Scientist: The target is male specific serum polypeptide beta 2, from Tephritidae.

Its sequence is: MKYFIVILAAVVLAQAADDDYKLKTPEEFNAMARECHREFPFSKELQNQEDNLDFSDDETVRKYEVCFYRKLGILDADNNFNGDRLVKQFEAVLDVEGIEQKVNNCVDKNEQGRPVDEYVSRIQRCIDKTDIAPNLLKVIGKL

The starting binder is: PKSFTPEQKKEAIELVKELARRKKTGAHKKDPEKQRRIVERLRSIFEAAGLGDYFEVVKFYLR

Backbone model:
């Protein structure tokens, strides 16, 4: 049984090591947010909603989200959403079984061909139904 | 210096837990004034510790 467990762990780690995705820093998050807000300016009401972490379903907010996920390197130029990269962005402090499963259960291939902002919003709303707070708490705990 | 004191860290963690719970139950929409106070307190704690840049990370995960 030890031998079987070691083999499974090695397979998972090898797959993660094939992607050279680099985590984004808080400074990069700020730069990306400024750039995306410049490209998709929020009205005063949307700015107030964002400041209250009350992210409404608004077309400008959805376009901002697309911009942000592209800059994160998670949404590519062909509009494929890379769930494994999103998991890696969380993984510095993640409970792998809980968070990886929740993210991967939310990502699909947009087989119905919906506009990219609706596609990304569907994924984001699905992730929003999960409890991601434990991962943020681990990041805060390291500060 | 970019770090929390133990007191700042404890309060930040409690506020994040409260925000996550409020989002799950919809309380953030039912009482927007309390939501604003919690978010502003959390932001001020990050800023006082020199961690204002981390608040964009907080916003990303607390959607």
């Amino acid at each position: 049984m030890k031998y079987f467990i070691v083999i499974l762990a090695a397979v998972v780690l090898a797959q993660a090591a094939d992607d050279d995705y680099k985590l984004k820093t808080p400074e990069e998050f700020n730069a990306m947010a400024r750039e995306c807000h410049r490209e998709f300016p929020f009205s005063k009401e949307l700015q107030n909603q964002e400041d209250n972490l009350d992210f409404s379903d608004d077309e400008t907010v959805r376009k901002y989200e697309v911009c942000f996920y592209r800059k994160l390197g998670i949404l590519d130029a062909d509009n494929n959403f890379n769930g494994d990269r999103l998991v890696k962005q969380f993984e510095a402090v993640l409970d792998v079984e809980g968070i990886e499963q929740k993210v991967n259960n939310c990502v699909d291939k947009n087989e119905q061909g919906r506009p990219v902002d609706e596609y990304v919003s569907r994924i984001q709303r699905c992730i929003d139904k999960t409890d991601i707070a434990p991962n943020l708490l681990k990041v805060i705990g390291k500060l | 210096p970019k770090s929390f004191t133990p007191e700042q860290k404890k309060e930040a963690i409690e506020l994040v837990k409260e925000l996550a719970r409020r989002k799950k139950t919809g309380a953030h929409k039912k009482d927007p004034e309390k939501q604003r106070r919690i978010v502003e307190r959390l932001r001020s704690i990050f800023e006082a510790a020199g961690l204002g840049d981390y608040f964009e990370v907080v916003k990303f995960y607390l959607r």

Colleague: Every structure and binding outcome here is a prediction from a modelled interface, not a measurement.

Scientist: Does I13V+R36A+R63V bring about stronger binding than the starting design, our first reference?

Colleague: No, predicted binding weakens sharply. In the reference, binder I13 rests on target L137 and I140, binder R36 grazes target N52, and binder R63 lies against target F55 and forms a salt bridge with target E65. The variant cannot be placed reliably. Losing that bridge may matter, but no change is isolated.

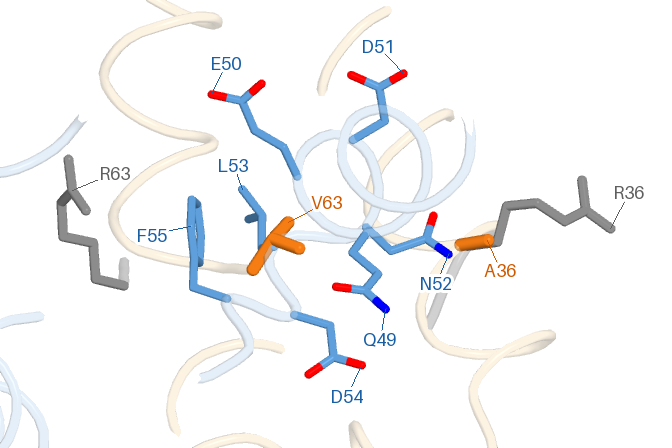
R63V and R36A overlaid on the reference pose near target N52 and F55, with old side chains gray, new ones orange and target residues blue. Here and below, any dashes link polar atoms that lie close in one sampled model; the text goes by what most predictions agree on, which may be fewer bonds.

Scientist: How should F4L rank against the reference?

Colleague: About level in predicted binding. In a binder loop, F4 touches target I140 and L143. Leucine lets go of I140 but keeps L143 and adds a backbone hydrogen bond to it, perhaps an even trade. The reference stays.

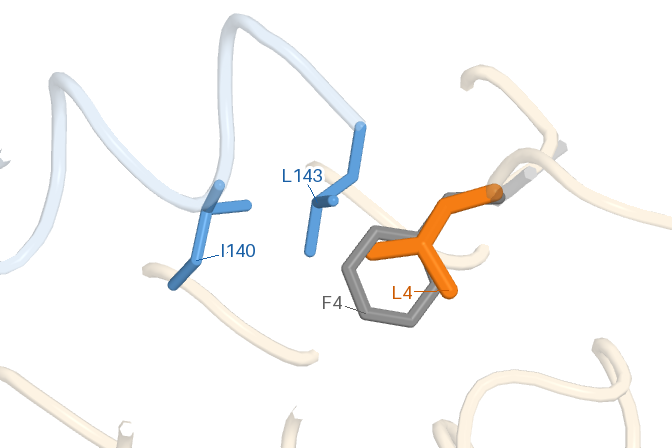
F4L beside target I140 and L143.

Scientist: Would H28K+Y54S bind more weakly or more strongly?

Colleague: More weakly, the prediction says. Binder H28 lies against target D54, and binder Y54 against target P26 and L143. Lysine might seem suited to an aspartate neighbour, but the variant has no dependable pose, so contacts cannot explain the loss.

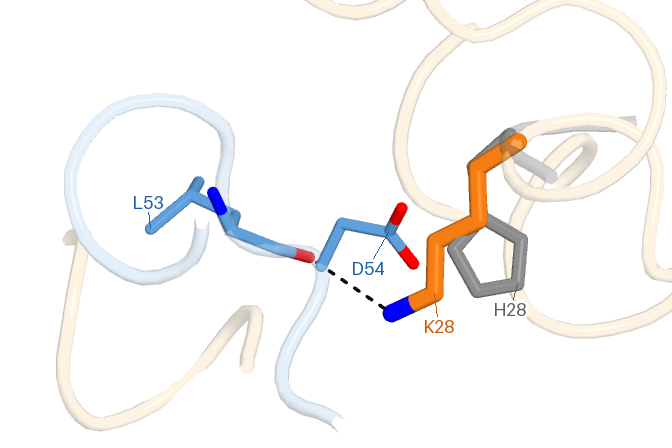
H28K near target L53 and D54.

Scientist: Does Y54L+Y61V strengthen binding?

Colleague: No, predicted binding roughly matches the reference, which stays. In the binder's third helix, L54 keeps target P26 but loses target L143. Binder V61 gives up tyrosine's hydrogen bond to the target Q89 backbone and trades target F90 for L94, keeping L136. Smaller nonpolar side chains seem tolerable in this pairing.

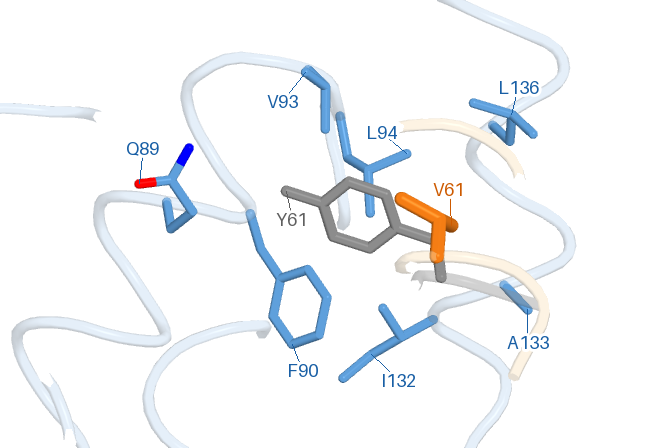
Y61V among target Q89, F90, L94 and L136.

Scientist: Where does F4M+E56L rank?

Colleague: Below the reference in predicted binding. Binder M4 keeps target L143 and loses I140, while binder L56, in the third helix, keeps target N30 and loses F29. The salt bridge from binder K23 to target D128 also goes. Since F4L shed I140 harmlessly, I suspect position 56, though this trial cannot separate them.

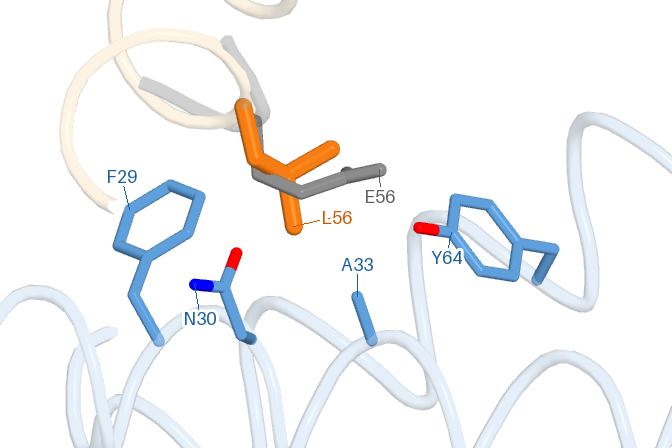
E56L beside target F29, N30 and A33.

Scientist: Would K29H+D53M+E56S be weaker or stronger?

Colleague: Weaker, as modelled. Binder loop residue 29 swaps its salt bridge with target D54 for a hydrogen bond. D53M removes a like charge near target E27, but binder S56 loses target F29 while hydrogen bonding to target N30. The losses may outweigh the relieved repulsion.

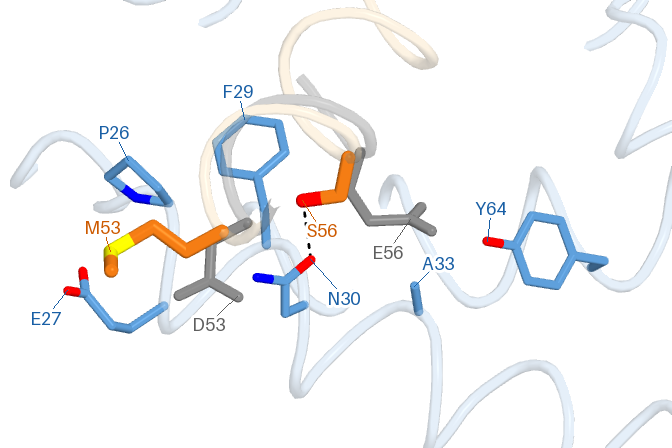
D53M and E56S near target E27, F29 and N30.

Scientist: Does H28Q+I38V+Y54S give stronger binding?

Colleague: Yes, stronger binding is predicted, and this becomes the reference. Binder Q28 adds a hydrogen bond to target D54, binder S54 only skims target P26 and L143, and position 38, in the binder's second helix, has no lasting contact either way. Binder R43 gains a hydrogen bond to the target D51 backbone, and binder R63 a salt bridge to target E50. Y54S also appeared in a losing pair, so its companions seem to matter.

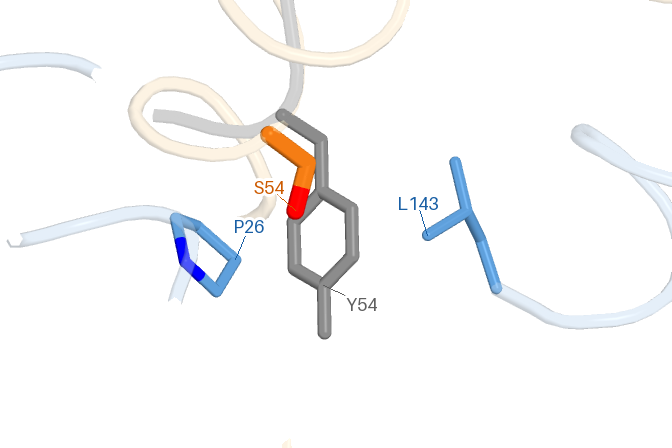
Y54S beside target P26 and L143.

Scientist: How should K23I+E56K rank against this reference?

Colleague: Far below it in the prediction, with no trustworthy pose. Binder K23, in the first helix, only brushes target D128, while binder E56 lies against target F29, N30 and A33. Reversing its charge looks attractive with target E50 nearby, but may disturb that fit. Either change could be responsible.

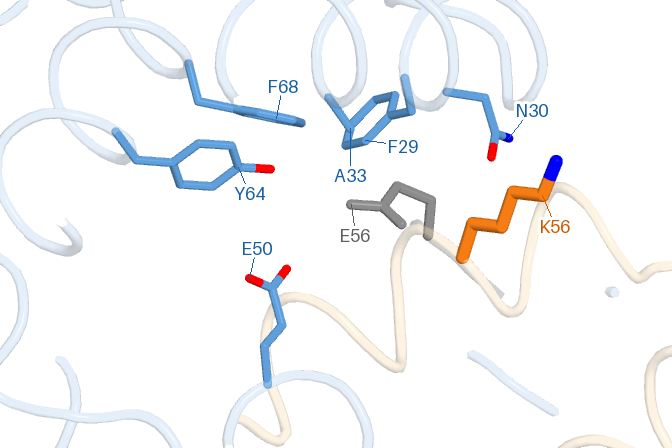
E56K overlaid on the reference pose near target F29, N30, A33 and E50.

Scientist: Would Q35N+Y61F bind more weakly or more strongly?

Colleague: Much more weakly, by prediction, and its placement is uncertain. Binder Q35, in the second helix, hydrogen bonds to the target backbone at N52, and binder Y61 does so at Q89. Asparagine is shorter, and phenylalanine lacks the hydroxyl. The Y61V variant lost the Q89 bond without evident cost, so reach at 35 may be the issue.

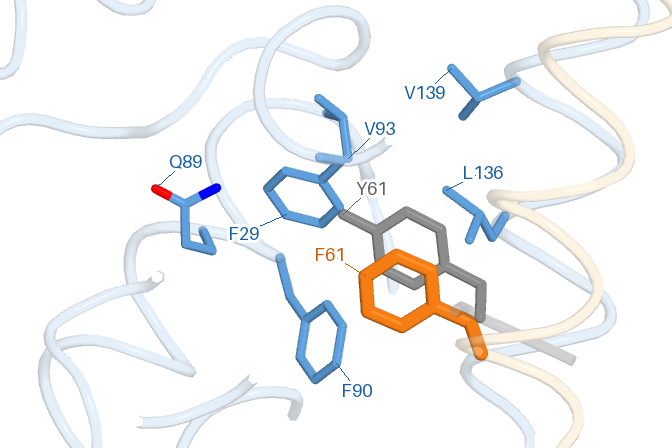
Y61F among target Q89, F90, V93 and L136.

Scientist: Does Q28N+S54E improve binding?

Colleague: No, computed binding weakens. Binder N28 still hydrogen bonds to target D54 but no longer nestles against it. Binder E54 restores contact with target P26 and L143, perhaps at the cost of putting charge beside nonpolar groups. Binder Y61 also loses target V93 and its bond to the target Q89 backbone.

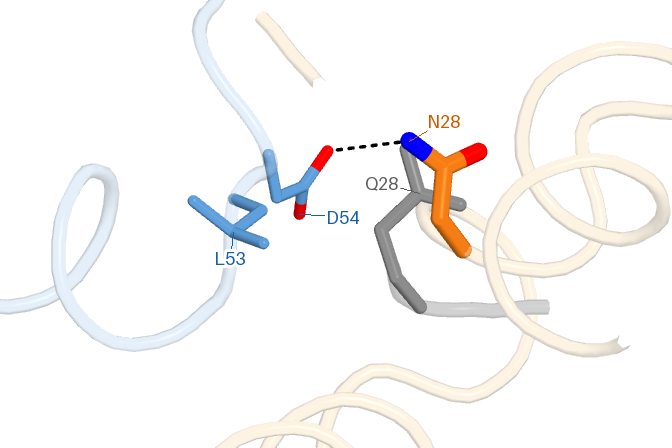
Q28N beside target L53 and D54.

Scientist: Where does I13M rank?

Colleague: Below the reference, as predicted. In the binder's first helix, I13 now touches target I140, and methionine reaches target L137 as well. Elsewhere, binder R36 leaves target N52, while binder L62 meets target L53. These contacts don't clearly explain the decline.

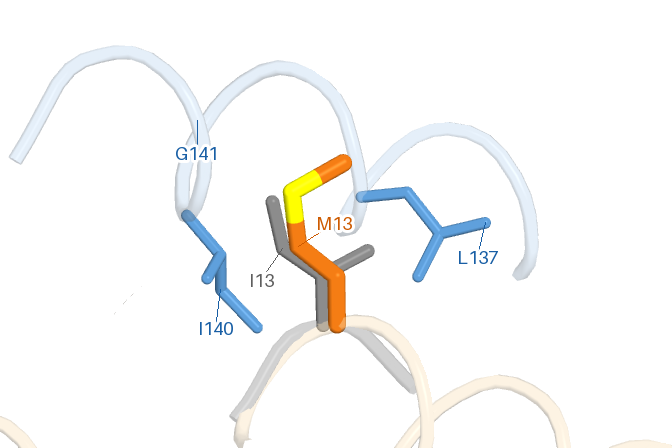
I13M near target L137, I140 and G141.

Scientist: Would K9M+A12V be weaker or stronger?

Colleague: Far weaker is the expectation, and no reliable pose emerges. In the binder's first helix, K9 lies against target G141 and A12 just reaches target I140. Methionine removes a charge near the target's chain end, and branched valine suits helices less than alanine does. Either might hurt.

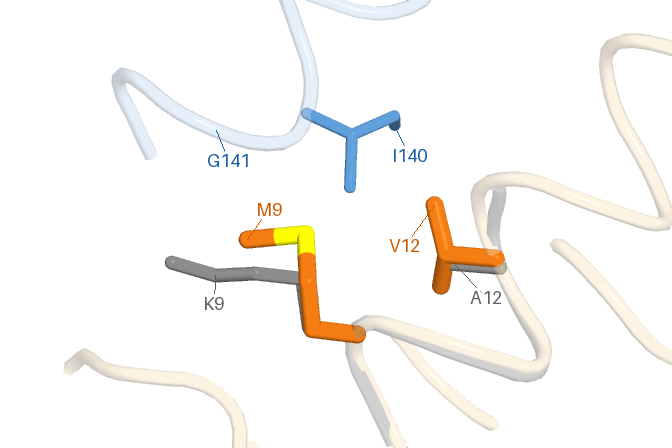
K9M and A12V overlaid on the reference pose beside target I140 and G141.

Scientist: Does A12E+Q35D bring stronger binding?

Colleague: No, predicted binding falls steeply, leaving the pose unresolved. A12E puts charge near the target's nonpolar I140. Aspartate at binder position 35 is shorter than glutamine and cannot donate its hydrogen bond to the target N52 backbone. Both variants that shorten Q35 fare badly, though neither isolates it.

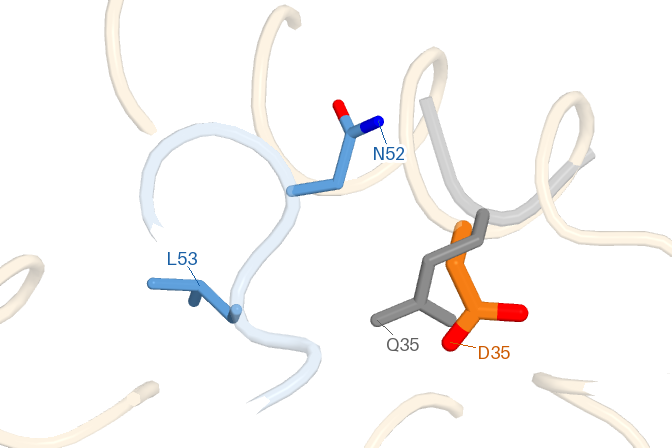
Q35D overlaid on the reference pose near target N52 and L53.

Scientist: How should L51D+V58D+K59Y rank?

Colleague: Far below the reference in predicted binding, without a credible pose. In the binder's third helix, L51 touches target L143, V58 has no consistent partner, and K59 lies along target L53 and forms a salt bridge with target E50. Replacing nonpolar residues with acids while removing that bridge plausibly disrupts the helix or its fit.

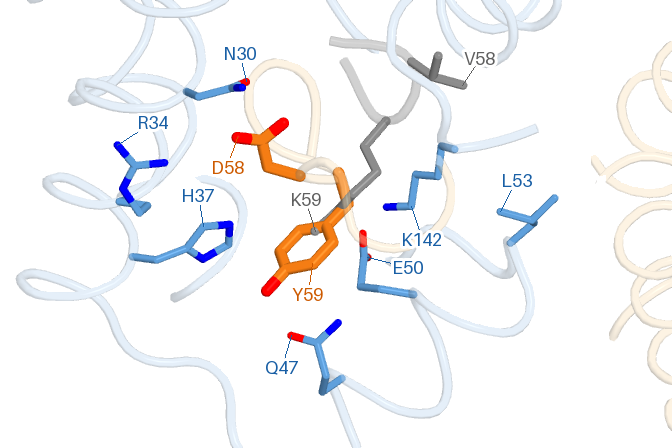
K59Y and V58D with target E50, L53 and K142.

Scientist: Would E40K+F55M bind more weakly or more strongly?

Colleague: More strongly, the prediction says, so it becomes the reference. Binder position 40, in the second helix, has no persistent target contact before or after. Binder F55, in the third, grazes target L53, and methionine makes no regular contact. Direct contacts don't explain the gain.

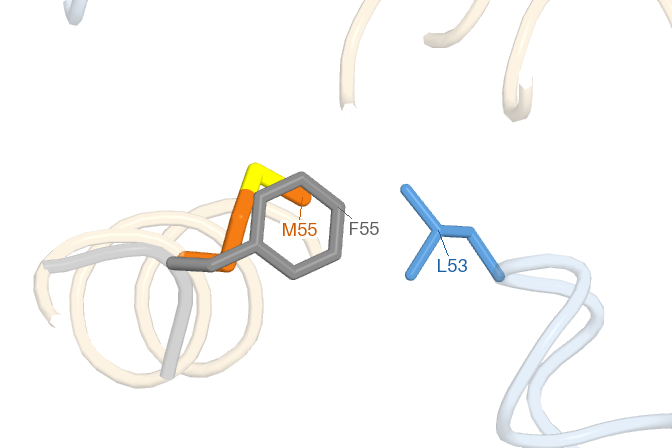
F55M near target L53.

Scientist: Does I13M strengthen binding on this reference?

Colleague: Yes, stronger binding is predicted, and the change is carried forward. Here binder I13 touches target L137, while methionine spans target L137 and I140. Binder K9 gains a hydrogen bond to the target L143 backbone, and binder M55 meets target L53. Methionine spanned the same pair when it lost earlier, so its benefit apparently depends on E40K+F55M.

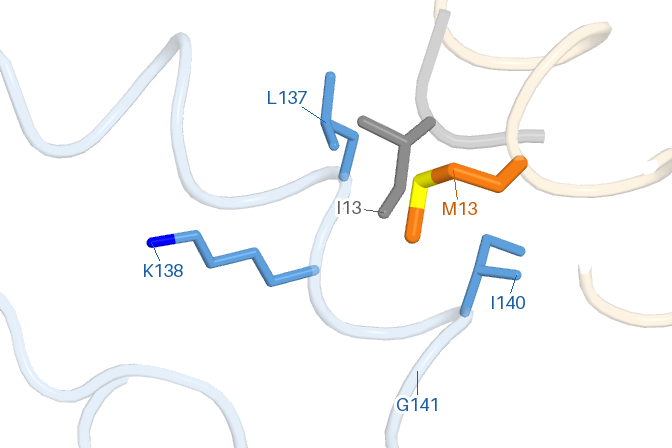
I13M beside target L137, K138, I140 and G141.

Scientist: Where does R63M rank?

Colleague: Far below the reference, as modelled. The binder's terminal R63 forms salt bridges with target E50 and E65 and rests on target F55. Methionine touches target F55, Y64 and E65, and its backbone hydrogen bonds to target R125, but it cannot pair with the acids. Charge seems more valuable here than added packing.

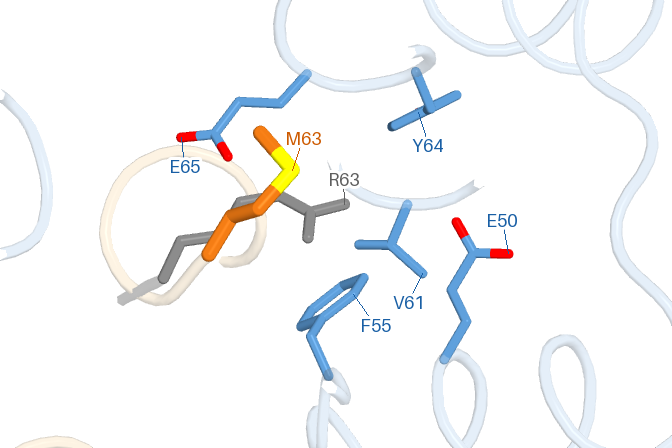
R63M among target E50, F55, Y64 and E65.

Scientist: Would R63H be weaker or stronger?

Colleague: Much weaker, by prediction. Histidine keeps target F55 and hydrogen bonds to target E65 and Q124, but the salt bridges vanish. Being shorter and mostly neutral, it probably cannot replace arginine between the acids.

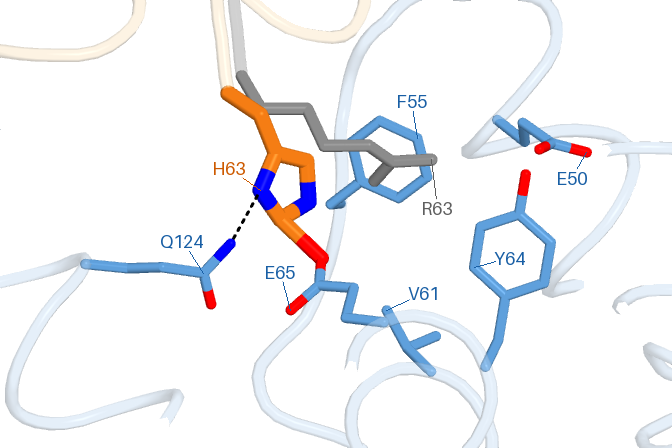
R63H among target E50, F55, E65 and Q124.

Scientist: Which design is best overall?

Colleague: The one carrying I13M+H28Q+I38V+E40K+Y54S+F55M. It is predicted to bind far better than the start, and its interface is modelled with confidence.

Its sequence is: PKSFTPEQKKEAMELVKELARRKKTGAQKKDPEKQRRVVKRLRSIFEAAGLGDSMEVVKFYLR

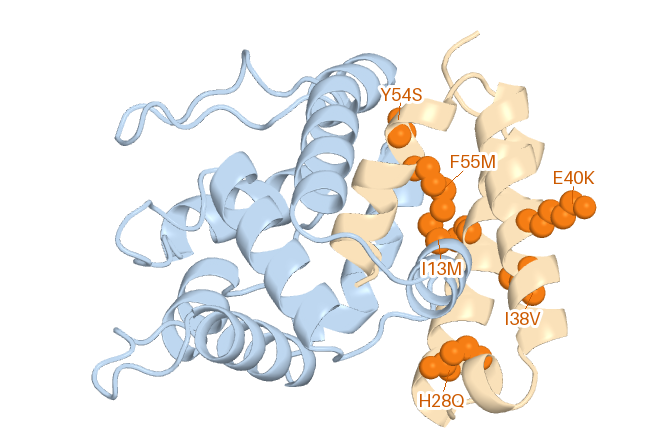
The final complex, with the target pale blue, the binder pale orange and side chains that differ from the start as orange spheres.

Scientist: What does this target want from a binder?

Colleague: Most clearly, the predictions favor arginine at binder position 63, paired with target E50 and E65. They also favor nonpolar coverage, with binder M13 and V16 against target L137 and I140, and binder F46 against target I140 and L143. Binder F60 sits among target F29, F68, Y69 and L72, and binder Y61 against target F90, V93 and L136, although valine was tolerated at 61 alongside Y54L. Support for binder positions 16, 46 and 60 comes from contacts alone.

Along target residues 51 to 54, the favored designs offer hydrogen bond donors and positive charge: binder Q35 and R43 reach the target backbone, while binder Q28 and K29 meet target D54. They also keep binder E56 against target F29 and N30.

The predictions argue against removing the charge at binder position 63. Less certainly, because the changes came in groups, they disfavor shortening binder Q35, replacing binder E56, or putting acids at binder positions 12, 51, 54 and 58. Extra contacts alone don't ensure better predicted binding, and a change such as I13M can lose in one background and win in another.